Researcher: How does a nanobody grip a mostly helical surface where oily side chains lie among acidic ones? It has to cover the former without stranding the charges away from water. The target is a fungal HPt domain-containing protein.

Target sequence: MPSDDHNDDGRNATSNLPDLGDAIDKATFGQILEMDDGDDDYDFSRSIVFGFFEQAEETFTDMDEALESKNLEELSRLGHFLKGSSATLGLKKVKDSCEKIQRYGKKENLDGSPQIDEELCLSRITETLKEVKVEYAEAEKTLKKFFNAT

Starting nanobody: QVQLVETGGGLVQAGGSLRLSCAASGRTPRLFPMAWFRQAPGTEREFVALILRLGGTKYADSVKGRFVISRDNDKNMAYLQMNSLKSEDTAIYYCGASRGLNYELLMEESGYDYWGQGTQVTVSS

The predicted pose of the binder on its target:
């Protein structure tokens, strides 16, 4: 296509988006919607986002299990995994909370300095996991409303 | 730990059809994207089709309307129905998969963590 007018599709995908509150970064999420190639039903983006919901909920279950077994290394891996997925979708709060879990699971304070007290790391992850589940629930509600809006 | 095995390749006349299968065996985590790539001699591995866990699909322009990708999540299988085959479709077909979401890389080889050994498809005139 000659000099694809990026502005038409980008502007429609971003400038016409409803207010997604502070749960979802509108600009980042708009980039996901561009993958639909003008499909008004957003079928491909829907598959991405609802697939992420399935994966995130499974990851939270795995984190609960890793906490029960006091497995900091696994908690760090799970935090890193969900951080990446969340960042891609524009879930900044979820991404930031997952980064905290990743750092605590590496036995670090948030500034990256070492934290050798493993029980403190586990306690901090426990509190952060409660927070991220709340942040996730708000993002999930917002995105489900977007894709189910008529 | 994830092992992918492609089957269904072979020799077929132009205009014919083949159905490729990709089975994930062993102790397999949930796979998010599954995809088919192909490589003809002297070329780079190129994207053919992908399918997301919940059914979203993308196709290379060269196969749109002729190929249909599908998956069965309960069996950890992906399928590629190839119709109206052309000599240009001759290649080794590889199944790729990943656990994570890498949407920017979905049509690139580097977006997939697991690969099969490939199955040969040869389309004769």
């Amino acid at each position: 296509m000659p000099s694809d007018d990026h502005n038409d599709d980008g502007r429609n995908a971003t400038s016409n988006l409803p207010d997604l509150g502070d749960a979802i970064d509108k600009a980042t999420f708009g980039q996901i919607l561009e993958m639909d190639d003008g499909d008004d039903d957003y079928d491909f983006s829907r598959s991405i986002v609802f697939g992420f919901f399935e994966q995130a909920e499974e990851t939270f279950t795995d984190m609960d299990e890793a906490l029960e077994s006091k497995n900091l290394e696994e908690l760090s891996r799970l935090g890193h995994f969900l951080k990446g997925s969340s960042a891609t979708l524009g879930l900044k709060k979820v991404k930031d909370s997952c980064e905290k879990i990743q750092r605590y699971g590496k036995k670090e304070n948030l500034d990256g300095s070492p934290q050798i007290d493993e029980e403190l790391c586990l306690s901090r992850i426990t509190e952060t996991l409660k927070e991220v589940k709340v942040e996730y629930a708000e993002a999930e509600k917002t995105l489900k409303k977007f894709f189910n809006a008529t | 730990q994830v092992q992918l095995v492609e089957t269904g390749g072979g020799l077929v006349q132009a205009g014919g059809s083949l159905r490729l299968s990709c089975a994930a065996s062993g102790r397999t985590p949930r796979l998010f994207p599954m995809a088919w790539f192909r490589q003809a001699p002297g070329t780079e591995r190129e994207f053919v089709a992908l399918i997301l866990r919940l059914g979203g699909t993308k196709y290379a322009d060269s196969v749109k309307g002729r190929f249909v990708i599908s998956r069965d999540n309960d069996k950890n299988m992906a399928y590629l129905q190839m119709n109206s085959l052309k000599s240009e479709d001759t290649a080794i077909y590889y199944c790729g998969a990943s656990r994570g979401l890498n949407y920017e890389l979905l049509m690139e080889e580097s977006g997939y963590d697991y690969w099969g050994q490939g199955t040969q498809v040869t389309v004769s005139s």

Modeller: All structures and binding effects here are computed, and none is measured. Numbering is sequential along each chain, with no antibody scheme. Initially, the binder's CDR1 sets F32 against target I48, G51 and Q55, and pairs R30 with target E54 and E58. CDR2 covers the helix around target F44 and S47, while CDR3 reaches target I32, M35 and T88. Each mutant is compared with the parent, the best design so far.

Researcher: Does the Y103P mutation in CDR3 enhance binding?

Modeller: Yes, it enhances predicted binding. Proline keeps the tyrosine's contacts with target I32, M35 and T88 and adds I48. Its compact ring may fit this largely nonpolar patch better, and its restricted backbone may steady the loop. This mutant becomes the parent.

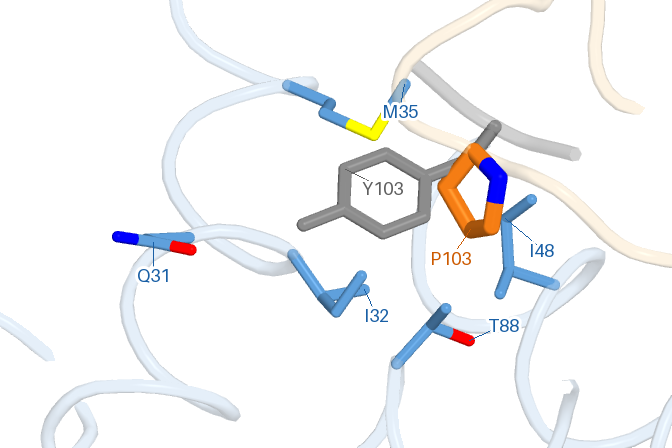
Y103P beside target Q31, I32, M35, I48 and T88, with the old side chain gray, the new one orange and target residues blue. Throughout, dashed lines are the polar contacts of just the one model drawn; the description keeps to bonds found in a majority of the models.

Researcher: If L52P goes into CDR2, what happens to binding?

Modeller: Predicted binding decreases sharply, so L52 stays. Proline still meets target F44, S47 and I48, but binder F32 leaves target I48 and G51, and binder R30 loses its salt bridge to target E54. Proline may reshape CDR2 and shift the binder, at a cost that new contacts elsewhere do not repay.

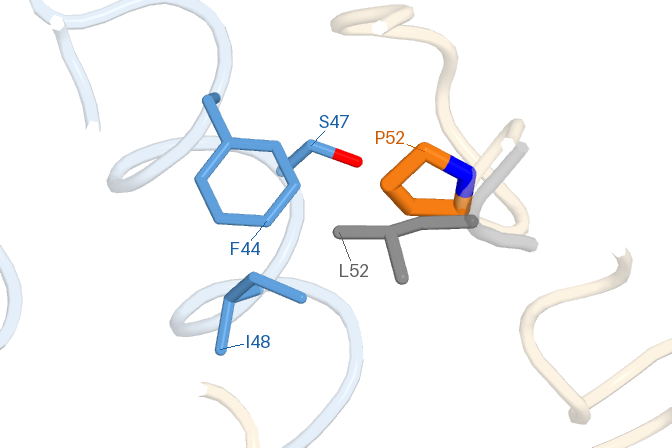
L52P with target F44, S47 and I48.

Researcher: Determine whether binding rises after R30N, F32W, L50F and R99L.

Modeller: No, it is predicted to fall steeply. N30 gives up the salt bridges to target E54 and E58, W32 only grazes target Q55, and L99 lacks the backbone hydrogen bond to that glutamine. F50 still rests on target F44, though binder L106 no longer does. No single mutation can be assigned the blame, and none is kept.

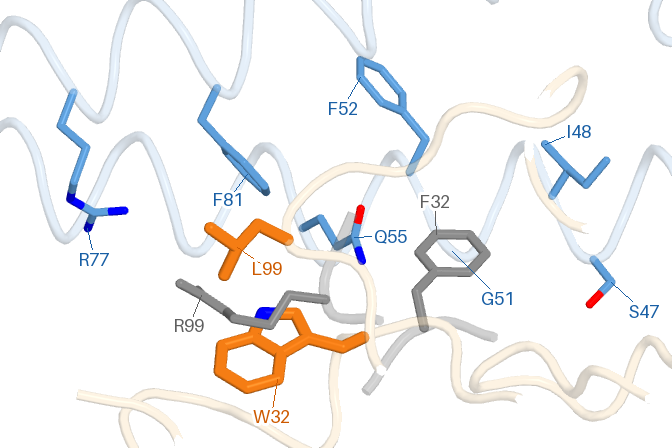
F32W and R99L near target I48, G51, Q55, R77 and F81.

Researcher: Does the K58S mutant, in CDR2, bind better?

Modeller: No, modelled binding is reduced. Lysine hydrogen-bonds to the backbone of target M35 and lies against target F44. Serine loses that bond and only brushes the ring, probably because it is too short. K58 stays.

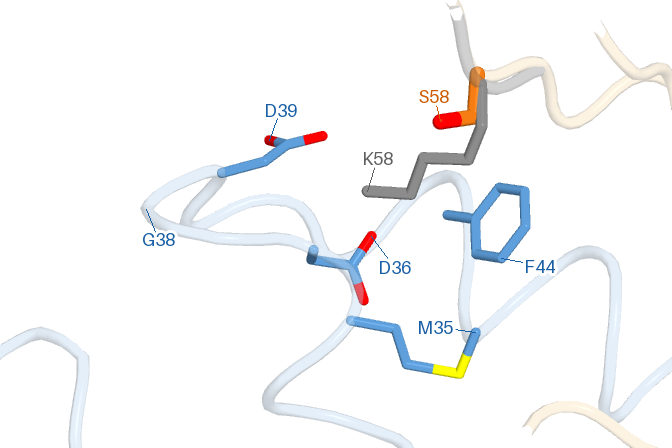
K58S with target M35, D36, G38, D39 and F44.

Researcher: What happens with T57W, R99Q, L101I and E109V together?

Modeller: Predicted binding increases, and all four pass into the new parent. In CDR3, Q99 keeps the backbone hydrogen bond to target Q55 while removing a positive charge near target R77, which plausibly relieves repulsion. Yet I101 only skims target I48 and T88, whereas leucine sat against I48, F52, S85 and L89. Binder position 57 remains marginal at target F44, and 109 still has no lasting contact. The gain cannot be credited to any one mutation.

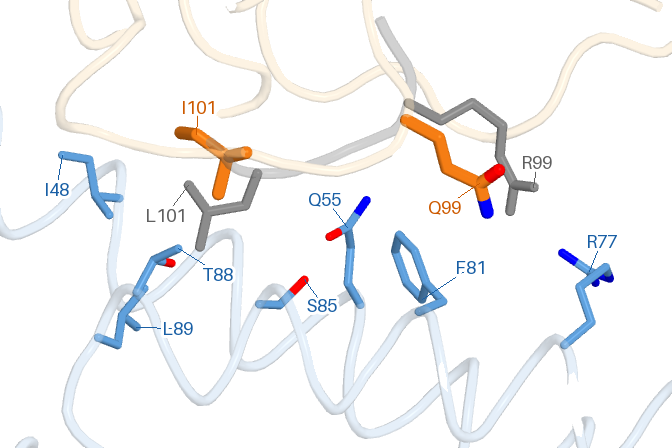
L101I and R99Q among target I48, Q55, R77, S85, T88 and L89.

Researcher: Tell me whether binding rises after K58W.

Modeller: No, it falls in the prediction, so lysine remains. In this parent, K58 bonds to the backbone of target M35, forms a salt bridge with target D37 and leans on target F44. Tryptophan makes only glancing contact with M35 and F44. Taken with serine, this suggests that the site wants a long, flexible chain with a charged tip.

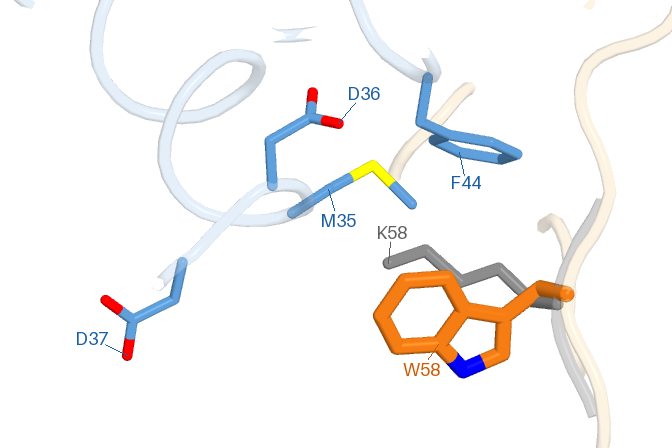
K58W with target M35, D36, D37 and F44.

Researcher: Does combining R27W, L54E, I101W and E104L enhance binding?

Modeller: No, it greatly reduces predicted binding, and the parent stands. The binder's new glutamate keeps leucine's contacts with target S47, F50 and G51, but lies near the target's own E54, so repulsion is a plausible cause. W101 gains contact with target I48, F52 and Q55 without rescuing the set. W27 stays off the target, and L104 only grazes target M35.

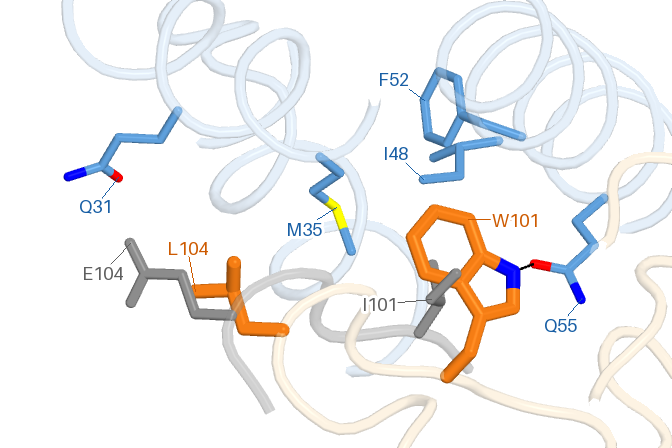
I101W and E104L with target Q31, M35, I48, F52 and Q55.

Researcher: Suppose F32L is introduced alone. What happens?

Modeller: Computed binding decreases sharply, so F32 is retained. Leucine has no stable contact where phenylalanine covered target I48, G51 and Q55, and binder R30, L54 and L106 lose contacts too. Glycine leaves an open spot on a helix, and a broad, flat ring probably covers it better than a branched chain.

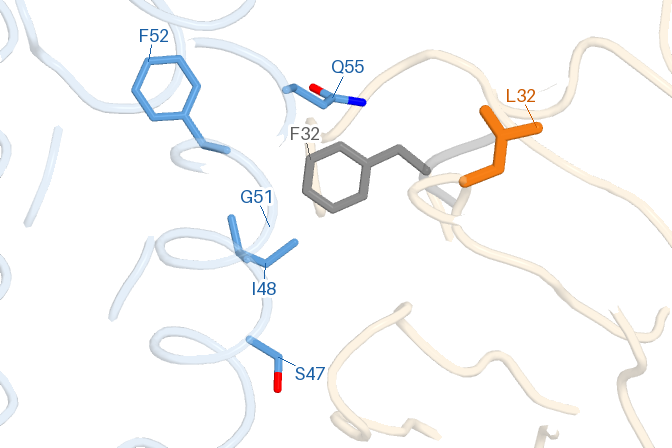
F32L with target S47, I48, G51, F52 and Q55.

Researcher: Determine whether binding rises after F32M, L52H, L54M and W57R.

Modeller: No, it is predicted to fall far below the parent's, and the set is dropped. H52 and M54 gain hydrogen bonds to target S47, but H52 leaves target F44 and M32 loses the phenylalanine's contacts. R57 stays peripheral. The links from binder R30 to target E54 and binder Q99 to target Q55 also go. Added hydrogen bonds apparently cannot offset these losses.

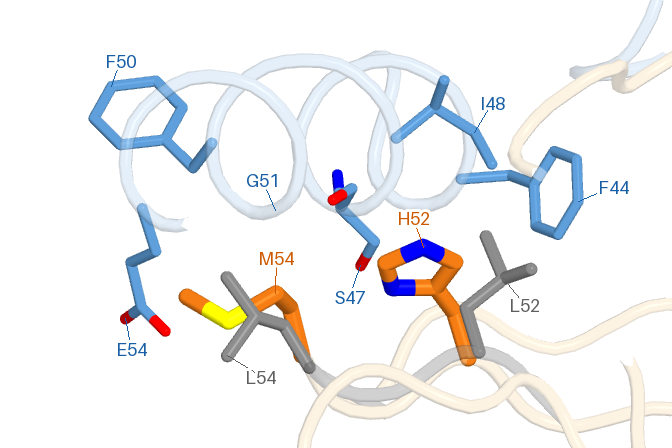
L54M and L52H with target F44, S47, I48, F50, G51 and E54.

Researcher: Does the F32H mutant enhance binding?

Modeller: No, it reduces expected binding, so phenylalanine stays. Histidine holds on to target G51 but loses I48 and Q55, and binder R30 again parts from target E54. A smaller, more polar ring seems to do only part of the job.

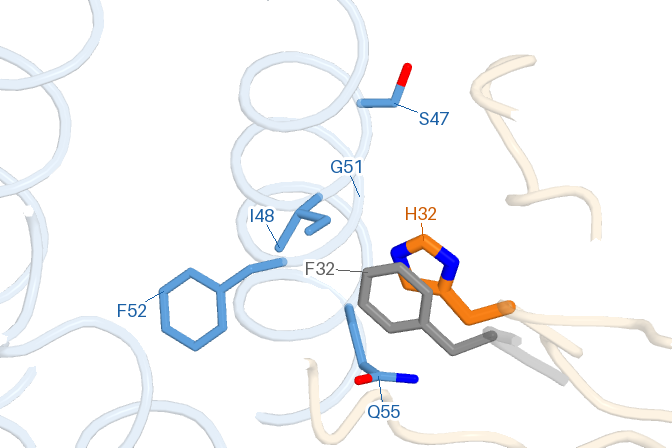
F32H with target S47, I48, G51, F52 and Q55.

Researcher: What happens to binding with L52W?

Modeller: Predicted binding decreases greatly, and leucine is kept. The mutant cannot be placed reliably on the target, so there are no new contacts to interpret. Leucine nestles against target F44, S47 and I48, and tryptophan may simply be too large for that space.

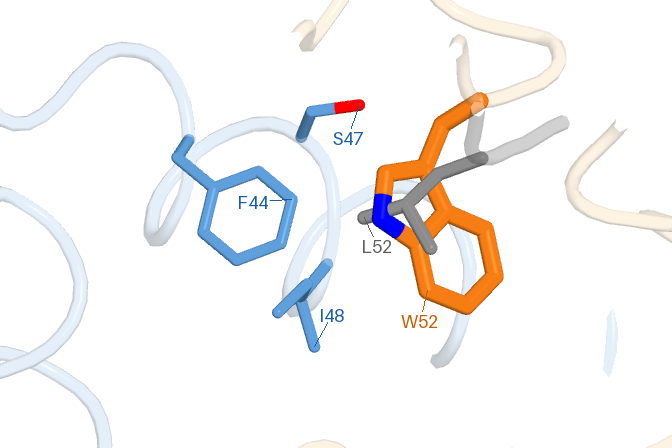
L52W with target F44, S47 and I48.

Researcher: Does binding rise after R30N, F32P, L54Y and K58I?

Modeller: No, it falls steeply in the prediction, leaving the parent unchanged. The mutations remove the charges that pair with target E54, E58 and D37, and replace the side chains around target G51. No trustworthy arrangement of the complex emerges, so their separate effects are unknown.

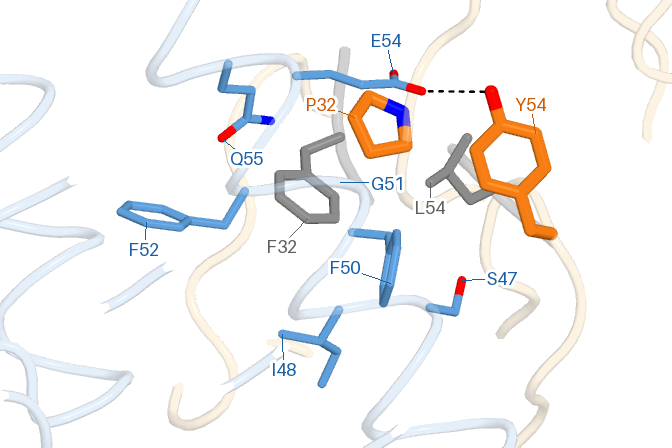
L54Y and F32P near target S47, I48, F50, G51 and Q55.

Researcher: Does a mutant with F32Y, L54A, G100T and N102D bind better?

Modeller: No, modelled binding is reduced, and none is carried forward. Of their former partners, Y32 keeps only target G51 and A54 only target S47. T100 has no lasting contact, and D102 remains at the edge of target T88. Binder I101 gains contacts while P103 loses target I48 and T88. Thinner coverage of the helix may contribute, but no mutation is isolated.

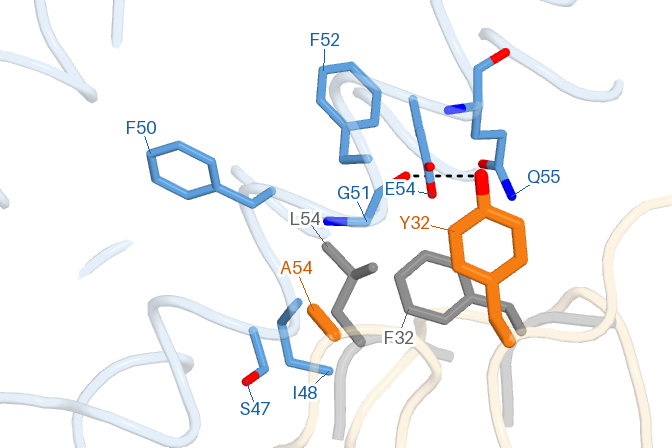
F32Y and L54A near target S47, I48, F50, G51 and Q55.

Researcher: If R30I is introduced, what happens?

Modeller: Predicted binding decreases, so R30 stays. Arginine forms salt bridges with target E54 and E58, while isoleucine merely brushes E58. As a single mutation, this supports the inference that a positive charge suits this acidic stretch.

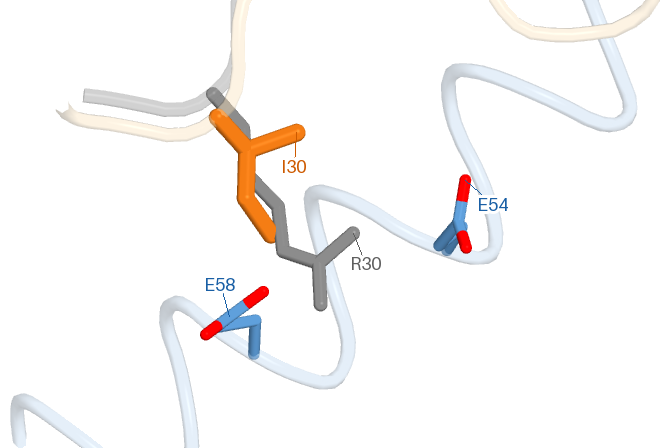
R30I with target E54 and E58.

Researcher: Determine whether binding rises after G100N in CDR3.

Modeller: No, it is predicted to stay about flat, and the parent is kept. Glycine lightly touches target Q55 and F81, whereas asparagine finds no steady partner. Binder I101 gains target F52 and S85 as binder P103 loses target I48 and T88, changes that may roughly cancel.

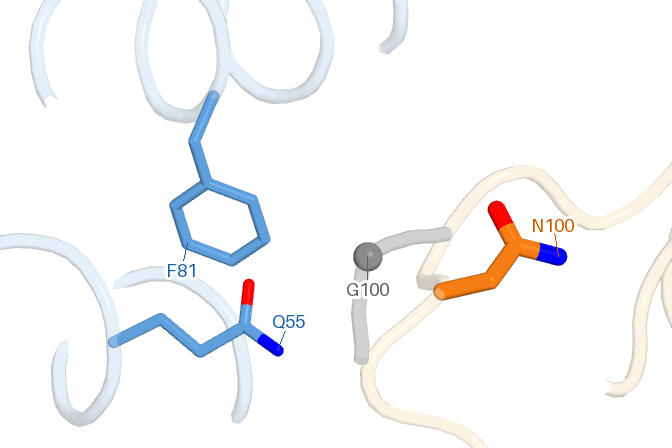
G100N with target Q55 and F81.

Researcher: Do G55E, I101M, N102Y and E104D together enhance binding?

Modeller: No, they greatly reduce predicted binding and are not kept. Binder E55 and L54 gain backbone hydrogen bonds to target S47, M101 and D104 lose already faint contacts, and Y102 still only skims target T88. Binder R30 loses its bridge to target E54. Extra negative charge may be unwelcome on this acidic surface, but the contacts do not clearly explain so large a drop.

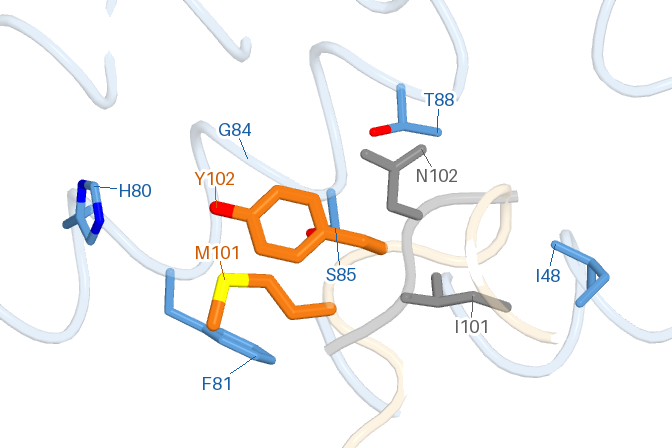
I101M and N102Y near target I48, H80, F81, G84, S85 and T88.

Researcher: Which design is best overall?

Modeller: The one carrying T57W, R99Q, L101I, Y103P and E109V. It is predicted to bind better than the start, and its interface is modelled with confidence.

Final sequence: QVQLVETGGGLVQAGGSLRLSCAASGRTPRLFPMAWFRQAPGTEREFVALILRLGGWKYADSVKGRFVISRDNDKNMAYLQMNSLKSEDTAIYYCGASQGINPELLMEVSGYDYWGQGTQVTVSS

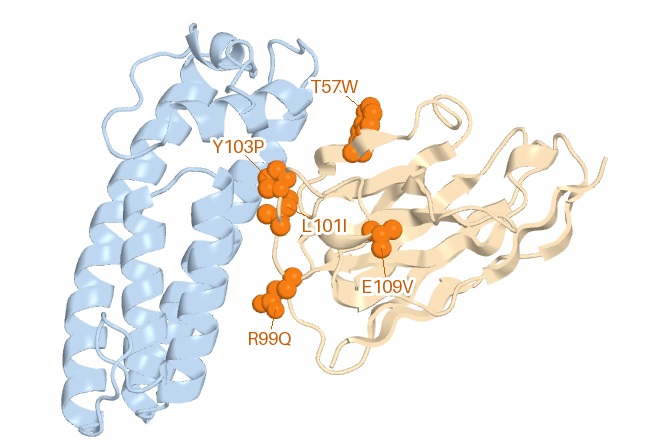
The final complex, with the target pale blue, the binder pale orange and side chains that differ from the start as orange spheres.

Researcher: What does this target want from a binder?

Modeller: The predictions favor a closely fitted nonpolar core. That means phenylalanine at binder position 32 over target I48, G51 and Q55, leucine at 52 against target F44, S47 and I48, and proline at 103 on target I32, M35, I48 and T88. Binder L50, L54 and L106 complete that surface, though none is tested alone.

Around the core, they favor long, positive side chains facing the acids: binder R30 at target E54 and E58, and binder K58 at target D37 and the M35 backbone. Binder R53 also pairs with target E54. Near target R77, a neutral residue such as binder Q99 looks suitable, although that evidence comes from a combined mutant.

They disfavor swapping the ring at 32 for leucine or histidine, putting proline or tryptophan at 52, and removing the charge at 30 or 58. More tentatively, they argue against acidic side chains at binder positions 54 and 55.